The target was a RanBP2-type domain-containing protein from Verrucomicrobiae, with the sequence: MKLVFDHIDFTVVDHLQSILEGEGIRTEIRNLNASSAAGALPVAQVYPELWILNNGDETRAKAVIGEFRSTAAGTPPGPDWNCPVCHELVDGVFSECWNCSTPRP

The starting design was a 92-residue minibinder: SPFRIMRRNLPYIVSQAEKVAGGLPELGRRLMAAIFDRLIEGRPSSESEINRIGREVAAEFMKKYPSEENKRVIKKVAQLALAFAVRALNAQ

In silico complex, binder last:
Amino acid sequence: MKLVFDHIDFTVVDHLQSILEGEGIRTEIRNLNASSAAGALPVAQVYPELWILNNGDETRAKAVIGEFRSTAAGTPPGPDWNCPVCHELVDGVFSECWNCSTPRP
Amino acid sequence: SPFRIMRRNLPYIVSQAEKVAGGLPELGRRLMAAIFDRLIEGRPSSESEINRIGREVAAEFMKKYPSEENKRVIKKVAQLALAFAVRALNAQ
Repeated sequence: MKLVFDHIDFTVVDHLQSILEGEGIRTEIRNLNASSAAGALPVAQVYPELWILNNGDETRAKAVIGEFRSTAAGTPPGPDWNCPVCHELVDGVFSECWNCSTPRP
Repeated sequence: SPFRIMRRNLPYIVSQAEKVAGGLPELGRRLMAAIFDRLIEGRPSSESEINRIGREVAAEFMKKYPSEENKRVIKKVAQLALAFAVRALNAQ
């Protein structure tokens, strides 16, 4: 196994994992438990980590990761937004409010 | 299959649900598991279908665990679970 990517936001790591798996590259996310001692740990120890299972996939995985970092696919969908109807703070990934179905303004 | 990835990451997602749940971590864990089970079974193919399933499960939990505190926790955990699911779908 080999570490190929990390990011403080798990949703970024999860998205990239989906891309690599779609390319036929077997992967694992490690460092899933970020509930270590409060404030005492280095930031790098709390980051979700993306590992490839087969070292032979490294070159191909890094090429995909390089493209991921350089495109819109490498950033989260737009910013979080407030639903104008129910006033929930809605994750930027949603095109409609999950709670009340109001379309994103 | 986008929901296979979510199942593989279940320990992390459950941990996040417990944190979002604050003083009700068991409720957060149970709700996350229920939503995932329903998403895997239902195989939704759109954001609207994912959200509908999530609302159904959330409504079942609000009926079983009535209180304003439970309602707030259920909403927070449901959004977390559904956001993971929508991201997984969008990666297809």

The site centred on a target loop bearing Phe94 and Trp98. Binder helix 3 met it through Glu47, Ser48, Asn51 and Arg55, while helix 4 lay along the loop and the preceding strand, with salt bridges from Lys75 and Arg87 to target Glu88 and Asp91, respectively. Binder helix 1 touched a separate patch that included target Phe10, Gln17, Glu21 and Leu32.

All structures and binding effects described here were computed, and none was measured. Each mutant was made from, and compared with, the best design so far, termed the reference. Substitutions always refer to the binder.

## Mutant 1: positions 79 and 83

Changing Gln79 to Lys and Ala83 to Ser gave a mutant that scored below the reference. From helix 4, Gln79 had hydrogen-bonded to the backbone of target Leu89 and Asp91 and rested against Val90, Phe94 and Trp98. Lysine kept only the Leu89 bond and the Trp98 contact. Ser83 gained a hydrogen bond to target Asp91, but the binder shifted and its Ala78 left target Trp98. The lost packing may have outweighed the new bond, although neither substitution was isolated.

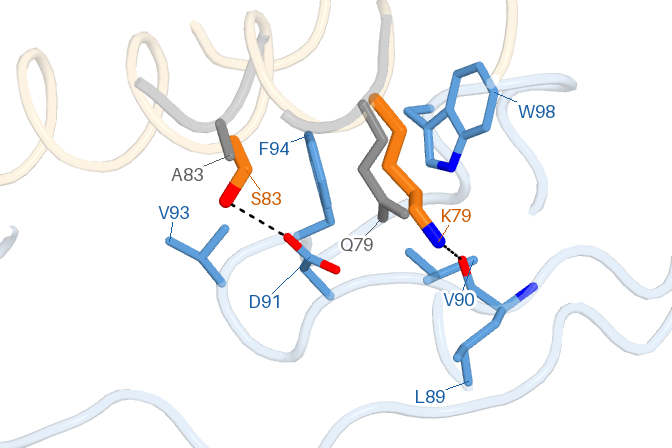
Gln79 to Lys and Ala83 to Ser, with old side chains in gray, new ones in orange, and target Leu89, Val90, Asp91, Val93, Phe94 and Trp98 in blue. These views use one predicted model apiece and draw its polar contacts as dashes; some don't hold up in repeat predictions, and the text doesn't count them.

## Mutant 2: position 79

Gln79 to Arg was predicted to impair binding severely. The complex could not be modelled reliably, leaving arginine's contacts unknown. Its long, charged side chain probably fitted poorly where glutamine's neutral amide had reached the target backbone beside two aromatic rings.

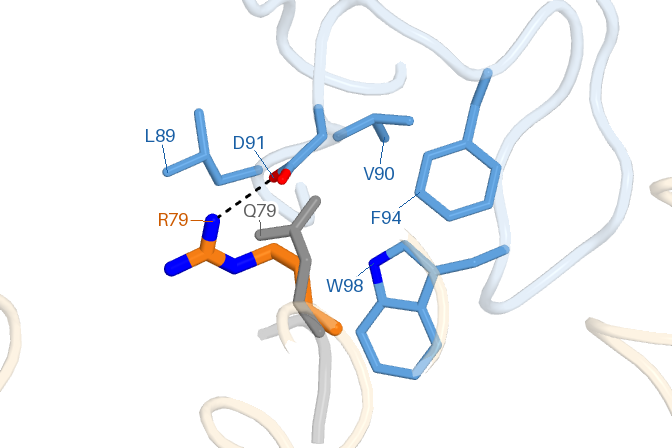
Gln79 to Arg, shown with target Leu89, Val90, Asp91, Phe94 and Trp98.

## Mutant 3: positions 55 and 79

With Arg55 to Trp and Gln79 to Ser, the design scored far below the reference and had no dependable placement on the target. Arg55, on helix 3, had lain against target Trp98 and Asn99 and hydrogen-bonded to Ser101 and the Trp98 backbone. A rigid indole would struggle to reproduce those bonds, and serine lacks glutamine's reach, so either substitution could have been responsible.

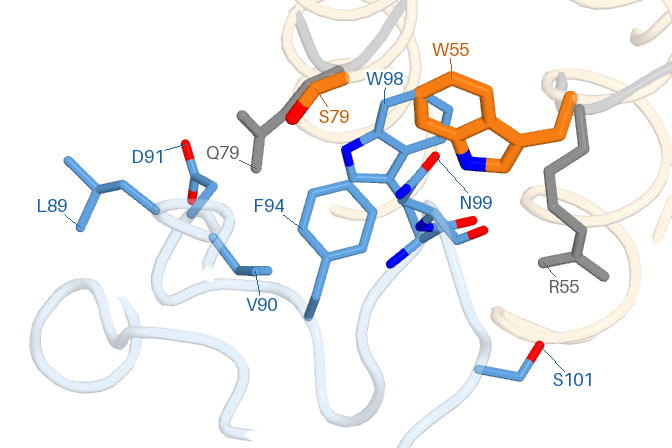
Arg55 to Trp and Gln79 to Ser, laid onto the reference pose beside target Leu89, Asp91, Phe94, Trp98, Asn99 and Ser101.

## Mutant 4: positions 79 and 83

Gln79 to Lys combined with Ala83 to Tyr was predicted to impair binding. Alanine's methyl group had sat against target Asp91 and Phe94, one helical turn from the backbone bonds of binder Gln79. Crowding by tyrosine or loss of those bonds might explain the result, but the model was too uncertain to show either.

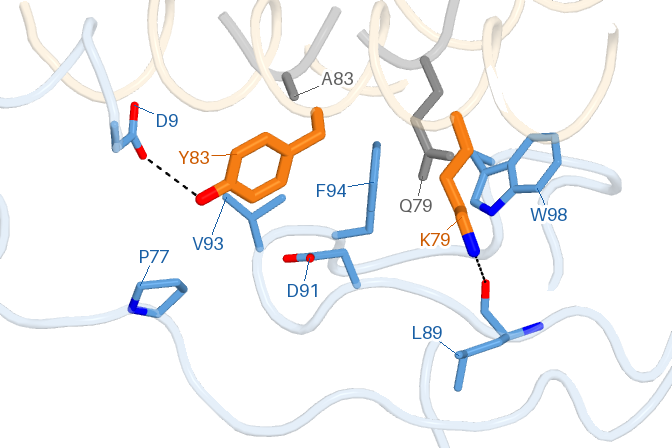
Gln79 to Lys and Ala83 to Tyr among target residues including Leu89, Asp91, Val93, Phe94 and Trp98.

## Mutant 5: positions 12 and 84

Tyr12 to Gln and Phe84 to Tyr left predicted binding essentially unchanged, and the pair was not retained. On helix 1, Tyr12 had touched target Phe10 and Leu32, whereas glutamine reached only Leu32. On helix 4, Tyr84 kept phenylalanine's contact with target Phe10 but lost that with Thr11. The lost contacts therefore seemed to contribute little.

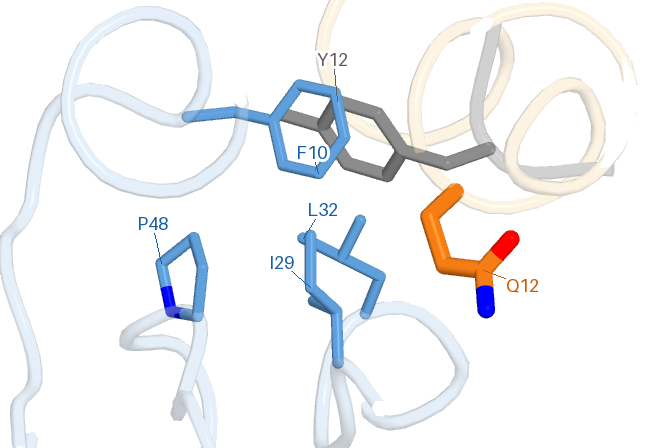
Tyr12 to Gln, with target Phe10, Ile29, Leu32 and Pro48.

## Mutant 6: positions 79 and 83

The mutant carrying Gln79 to Arg and Ala83 to Leu scored far below the reference. Both side chains had grown where the originals met target Asp91 and Phe94, and no trustworthy arrangement emerged. Arginine alone had already been very costly, so the result showed only that leucine did not rescue it.

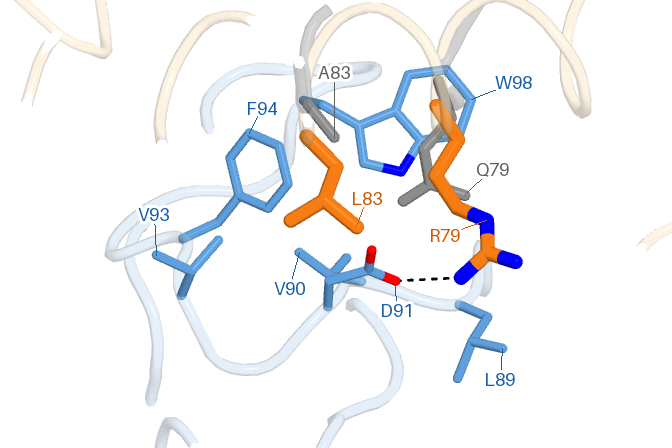
Gln79 to Arg and Ala83 to Leu beside target Leu89, Val90, Asp91, Val93, Phe94 and Trp98.

## Mutant 7: positions 19 and 82

Lys19 to Asn together with Leu82 to Trp was predicted to impair binding greatly. Lys19, on helix 1, had only grazed target Ser35, whereas Leu82, on helix 4, had nestled against target Phe94 and Trp98. Excess bulk against these rings seemed the likelier cause, although the substitutions were not separated and the new geometry was uncertain.

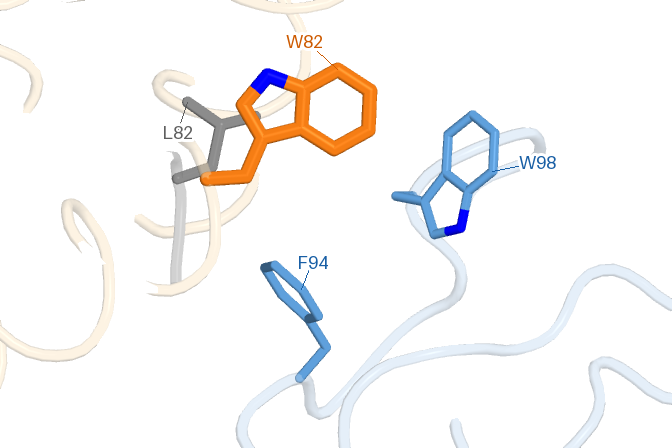
Leu82 to Trp, with target Phe94 and Trp98.

## Mutant 8: position 83

On its own, Ala83 to Trp scored far below the reference. The binder could no longer be positioned with confidence. Since a methyl group had sufficed to reach target Asp91 and Phe94, there was probably too little room for an indole.

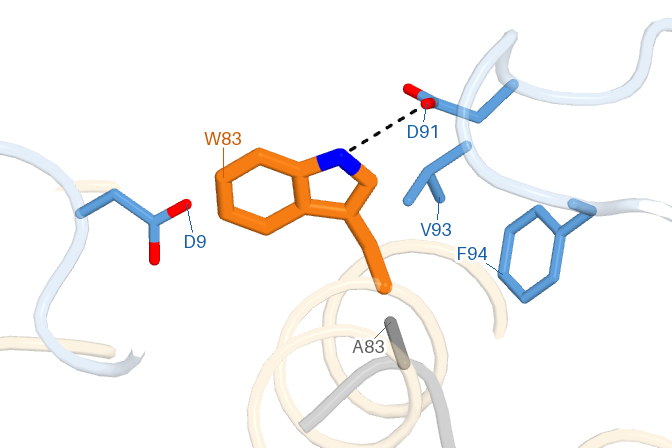
Ala83 to Trp, with target Asp9, Asp91, Val93 and Phe94.

## Mutant 9: position 48

Ser48 to Tyr was predicted to impair binding. This helix 3 serine had hydrogen-bonded to target Glu96. Tyrosine also carries a hydroxyl but holds it much farther from the backbone, plausibly overshooting the carboxylate; no reliable structure was obtained to check this.

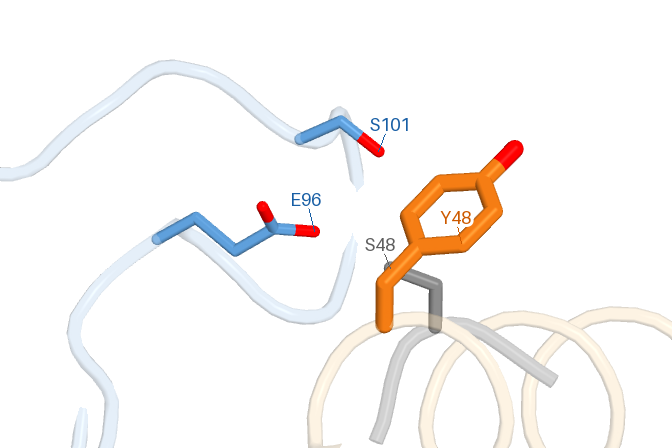
Ser48 to Tyr beside target Glu96 and Ser101.

## Mutant 10: positions 13 and 73

Ile13 to Met with Val73 to Ala scored above the reference, and both substitutions were carried forward. Ile13, on helix 1, had only brushed target Phe10. Methionine made no persistent target contact, nor did either residue at position 73 on helix 4. The binder shifted, its Ile5 leaving target Gln17 and Glu21 and its Asn9 losing a hydrogen bond to Gln17. These contacts did not explain the gain, which may have arisen from packing within the binder.

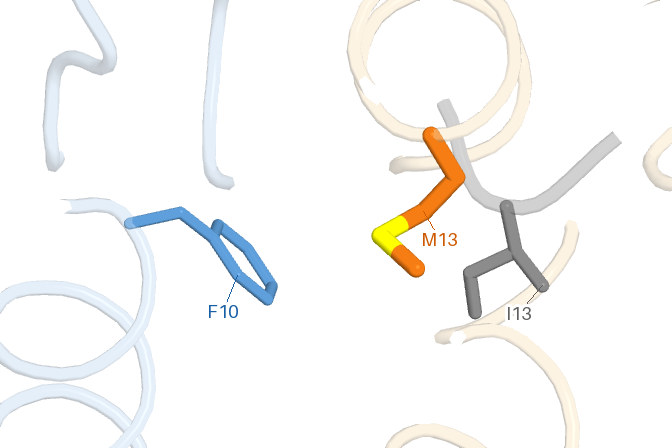
Ile13 to Met, shown with target Phe10.

## Mutant 11: position 79

Gln79 to His scored about level with the new reference, and glutamine was kept. Histidine preserved the packing against target Val90, Asp91, Phe94 and Trp98 and the bond to the Asp91 backbone. The bond to target Leu89 disappeared, as did the packing of binder Arg55 against target Trp98, as the pose shifted. A largely neutral, hydrogen-bonding ring apparently made a reasonable stand-in for the amide.

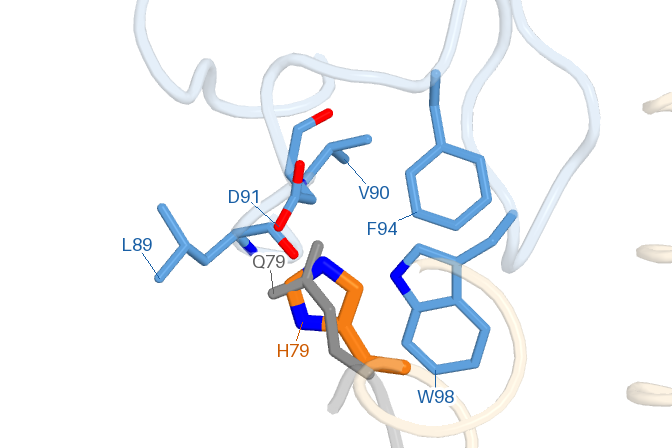
Gln79 to His among target Leu89, Val90, Asp91, Phe94 and Trp98.

## Mutant 12: positions 9 and 20

Together, Asn9 to Phe and Val20 to Ala were predicted to impair binding sharply. Neither helix 1 position had made lasting target contact in the reference. In the shifted complex, Phe9 lay against target Ile19, Glu67 and Phe68, binder Tyr12 also reached Phe68, and Ala20 still had no steady partner on the target. The added contacts offered no explanation for the decline.

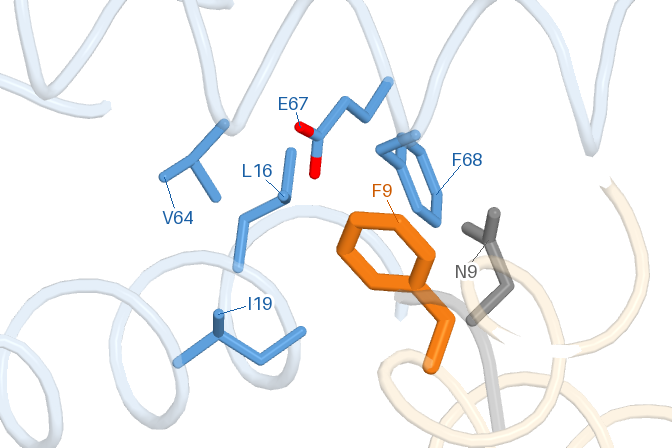
Asn9 to Phe, with the old binder laid onto the new pose beside target Leu16, Ile19, Val64, Glu67 and Phe68.

## Mutant 13: positions 12 and 79

After Tyr12 to Ile and Gln79 to Val, the design scored far below the reference, and its binding mode was unresolved. In the reference, Tyr12 had rested on target Asn31 and Pro48. Valine's side chain cannot form glutamine's hydrogen bonds to the target backbone, which offered a plausible cause, though a contribution from isoleucine could not be excluded.

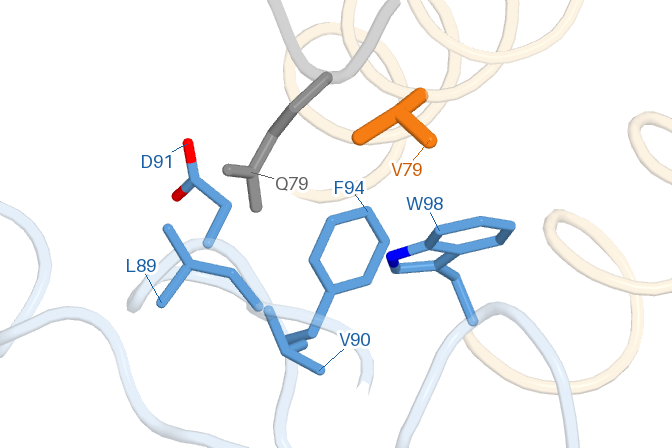
Gln79 to Val, with target Leu89, Val90, Asp91, Phe94 and Trp98.

## Mutant 14: positions 75 and 82

Pairing Lys75 to Asn with Leu82 to Trp strongly impaired predicted binding and yielded no credible model of the complex. Lys75 had formed a salt bridge with target Glu88 and lain along Trp98, roles ill suited to a short, neutral asparagine. Both mutants containing Trp82 had now fared very poorly, consistent with crowding at target Phe94 and Trp98, although neither isolated that substitution.

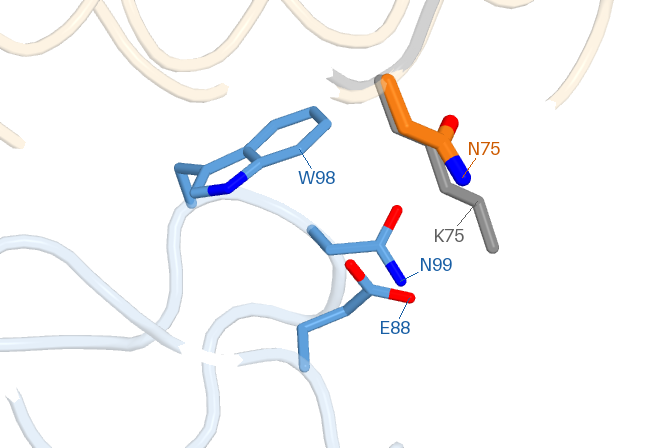
Lys75 to Asn, laid onto the reference pose beside target Glu88, Trp98 and Asn99.

## Mutant 15: positions 80 and 83

Leu80 to Phe with Ala83 to Leu scored below the reference. Position 80, on helix 4, had no stable target contact before or after. Leu83 added target Val93 to alanine's partners, and the binder moved, gaining contacts with target Asp14, Gln17 and Glu21. However, target Asp91 lost its salt bridge with binder Arg87 and its packing with binder Gln79. Leucine may have displaced these neighbours, though Phe80 could also have acted indirectly.

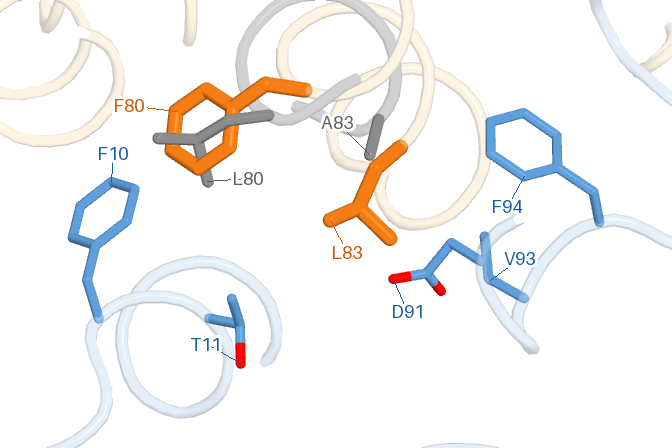
Leu80 to Phe and Ala83 to Leu, with target Phe10, Thr11, Asp91, Val93 and Phe94.

## Mutant 16: position 9

Asn9 to Phe alone was predicted to improve binding greatly, and this mutant became the reference. Where asparagine had lacked a steady partner, phenylalanine settled against Ile19, Val64, Glu67 and Phe68 on the target's helices. In the altered pose, binder Arg4 formed a salt bridge with target Glu67, while binder Arg8 and Tyr12 met target Val64 and Phe68, respectively. The ring probably anchored helix 1 by covering this largely hydrophobic patch.

Mutant 12 had differed from this design only by Val20 to Ala, which therefore accounted for its poor score. Valine may have supported the binder's own fold.

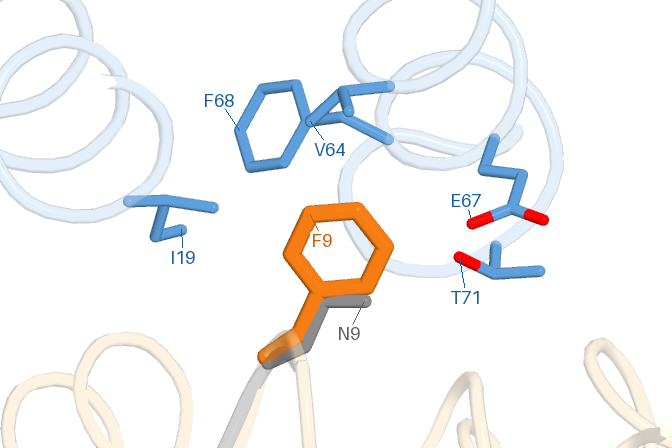
Asn9 to Phe, with the old binder superimposed on the new pose beside target Ile19, Val64, Glu67, Phe68 and Thr71.

## Mutant 17: position 9

Phe9 to Arg scored far below the reference. Arginine abandoned phenylalanine's patch, instead forming a salt bridge with target Asp14, hydrogen-bonding to Gln17 and touching Ser18. Binder Arg4 lost its salt bridge with target Glu67, and binder Ile5 left target Glu67 and Thr71. The new polar interactions, which must compete with water, apparently could not replace the hydrophobic anchor.

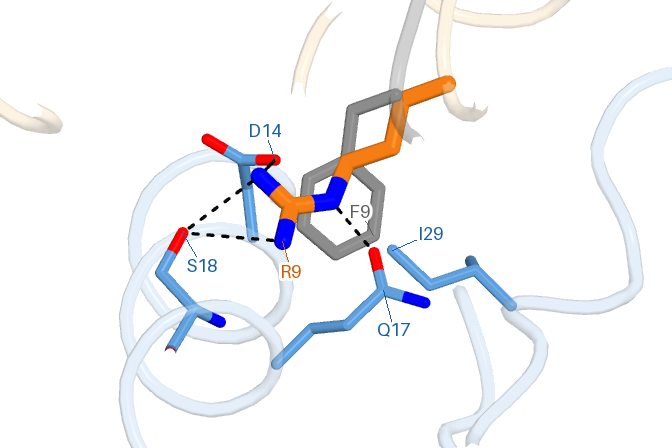
Phe9 to Arg, with the old binder laid onto the new pose beside target Asp14, Gln17, Ser18 and Ile29.

## Mutant 18: position 79

Gln79 to Glu was predicted to impair binding severely. Glutamate kept a bond to the backbone of target Asp91 and contact with Trp98, but lost the Leu89 bond and the packing against Val90, Asp91 and Phe94. On helix 1, binder Met6 gained target Thr71 and Ala72, while binder Arg4, Ile5 and Arg8 lost contacts. Glutamate resembles glutamine in shape, so the likely costs were burying a charge and losing a hydrogen-bond donor.

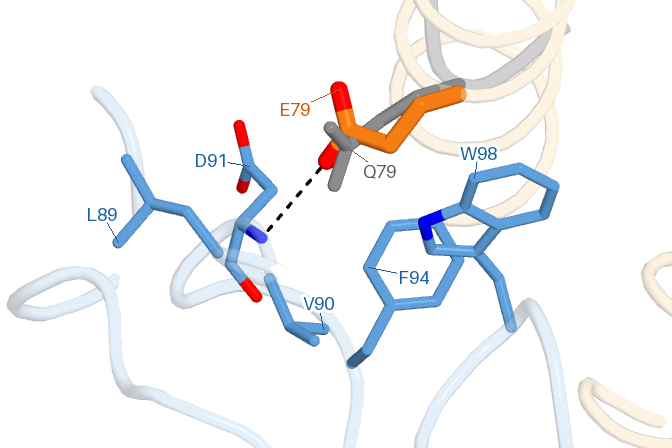
Gln79 to Glu beside target Leu89, Val90, Asp91, Phe94 and Trp98.

## The resulting design

The best design was mutant 16, which carried Asn9 to Phe, Ile13 to Met and Val73 to Ala. It scored far above the starting design, and its interface was predicted with confidence.

Its sequence was: SPFRIMRRFLPYMVSQAEKVAGGLPELGRRLMAAIFDRLIEGRPSSESEINRIGREVAAEFMKKYPSEENKRAIKKVAQLALAFAVRALNAQ

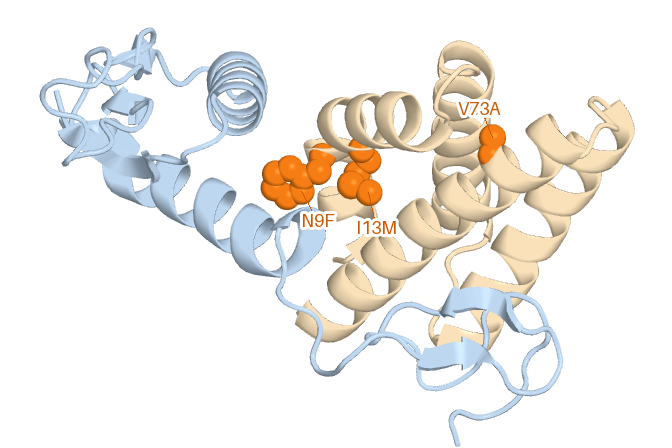
The whole final complex, with the target in pale blue, the binder in pale orange, and the substituted Phe9, Met13 and Ala73 side chains as orange spheres.

The predictions favored a binder that engaged two target surfaces. Around target Phe94 and Trp98, binder position 79 was best served by an uncharged polar side chain able both to pack and to hydrogen-bond to the backbone: glutamine, or comparably histidine. The best design also kept a small Ala83 and an aliphatic Leu82, bordered by hydrogen bonds from Glu47, Ser48 and Arg55 and salt bridges from Lys75 and Arg87, although most of these were not tested individually. On the second surface, around target Ile19, Val64 and Phe68, the predictions favored a hydrophobic ring at binder position 9, flanked by Tyr12 and by Arg4 and Arg8, which between them paired with target Glu23 and Glu67.

The predictions disfavored charge at binder position 79, arginine at 9, tryptophan at 83, tyrosine at 48 and, less certainly, tryptophan at 82. They also favored the pair Met13 and Ala73 and the retention of Val20 over alanine, even though none of these residues steadily touched the target.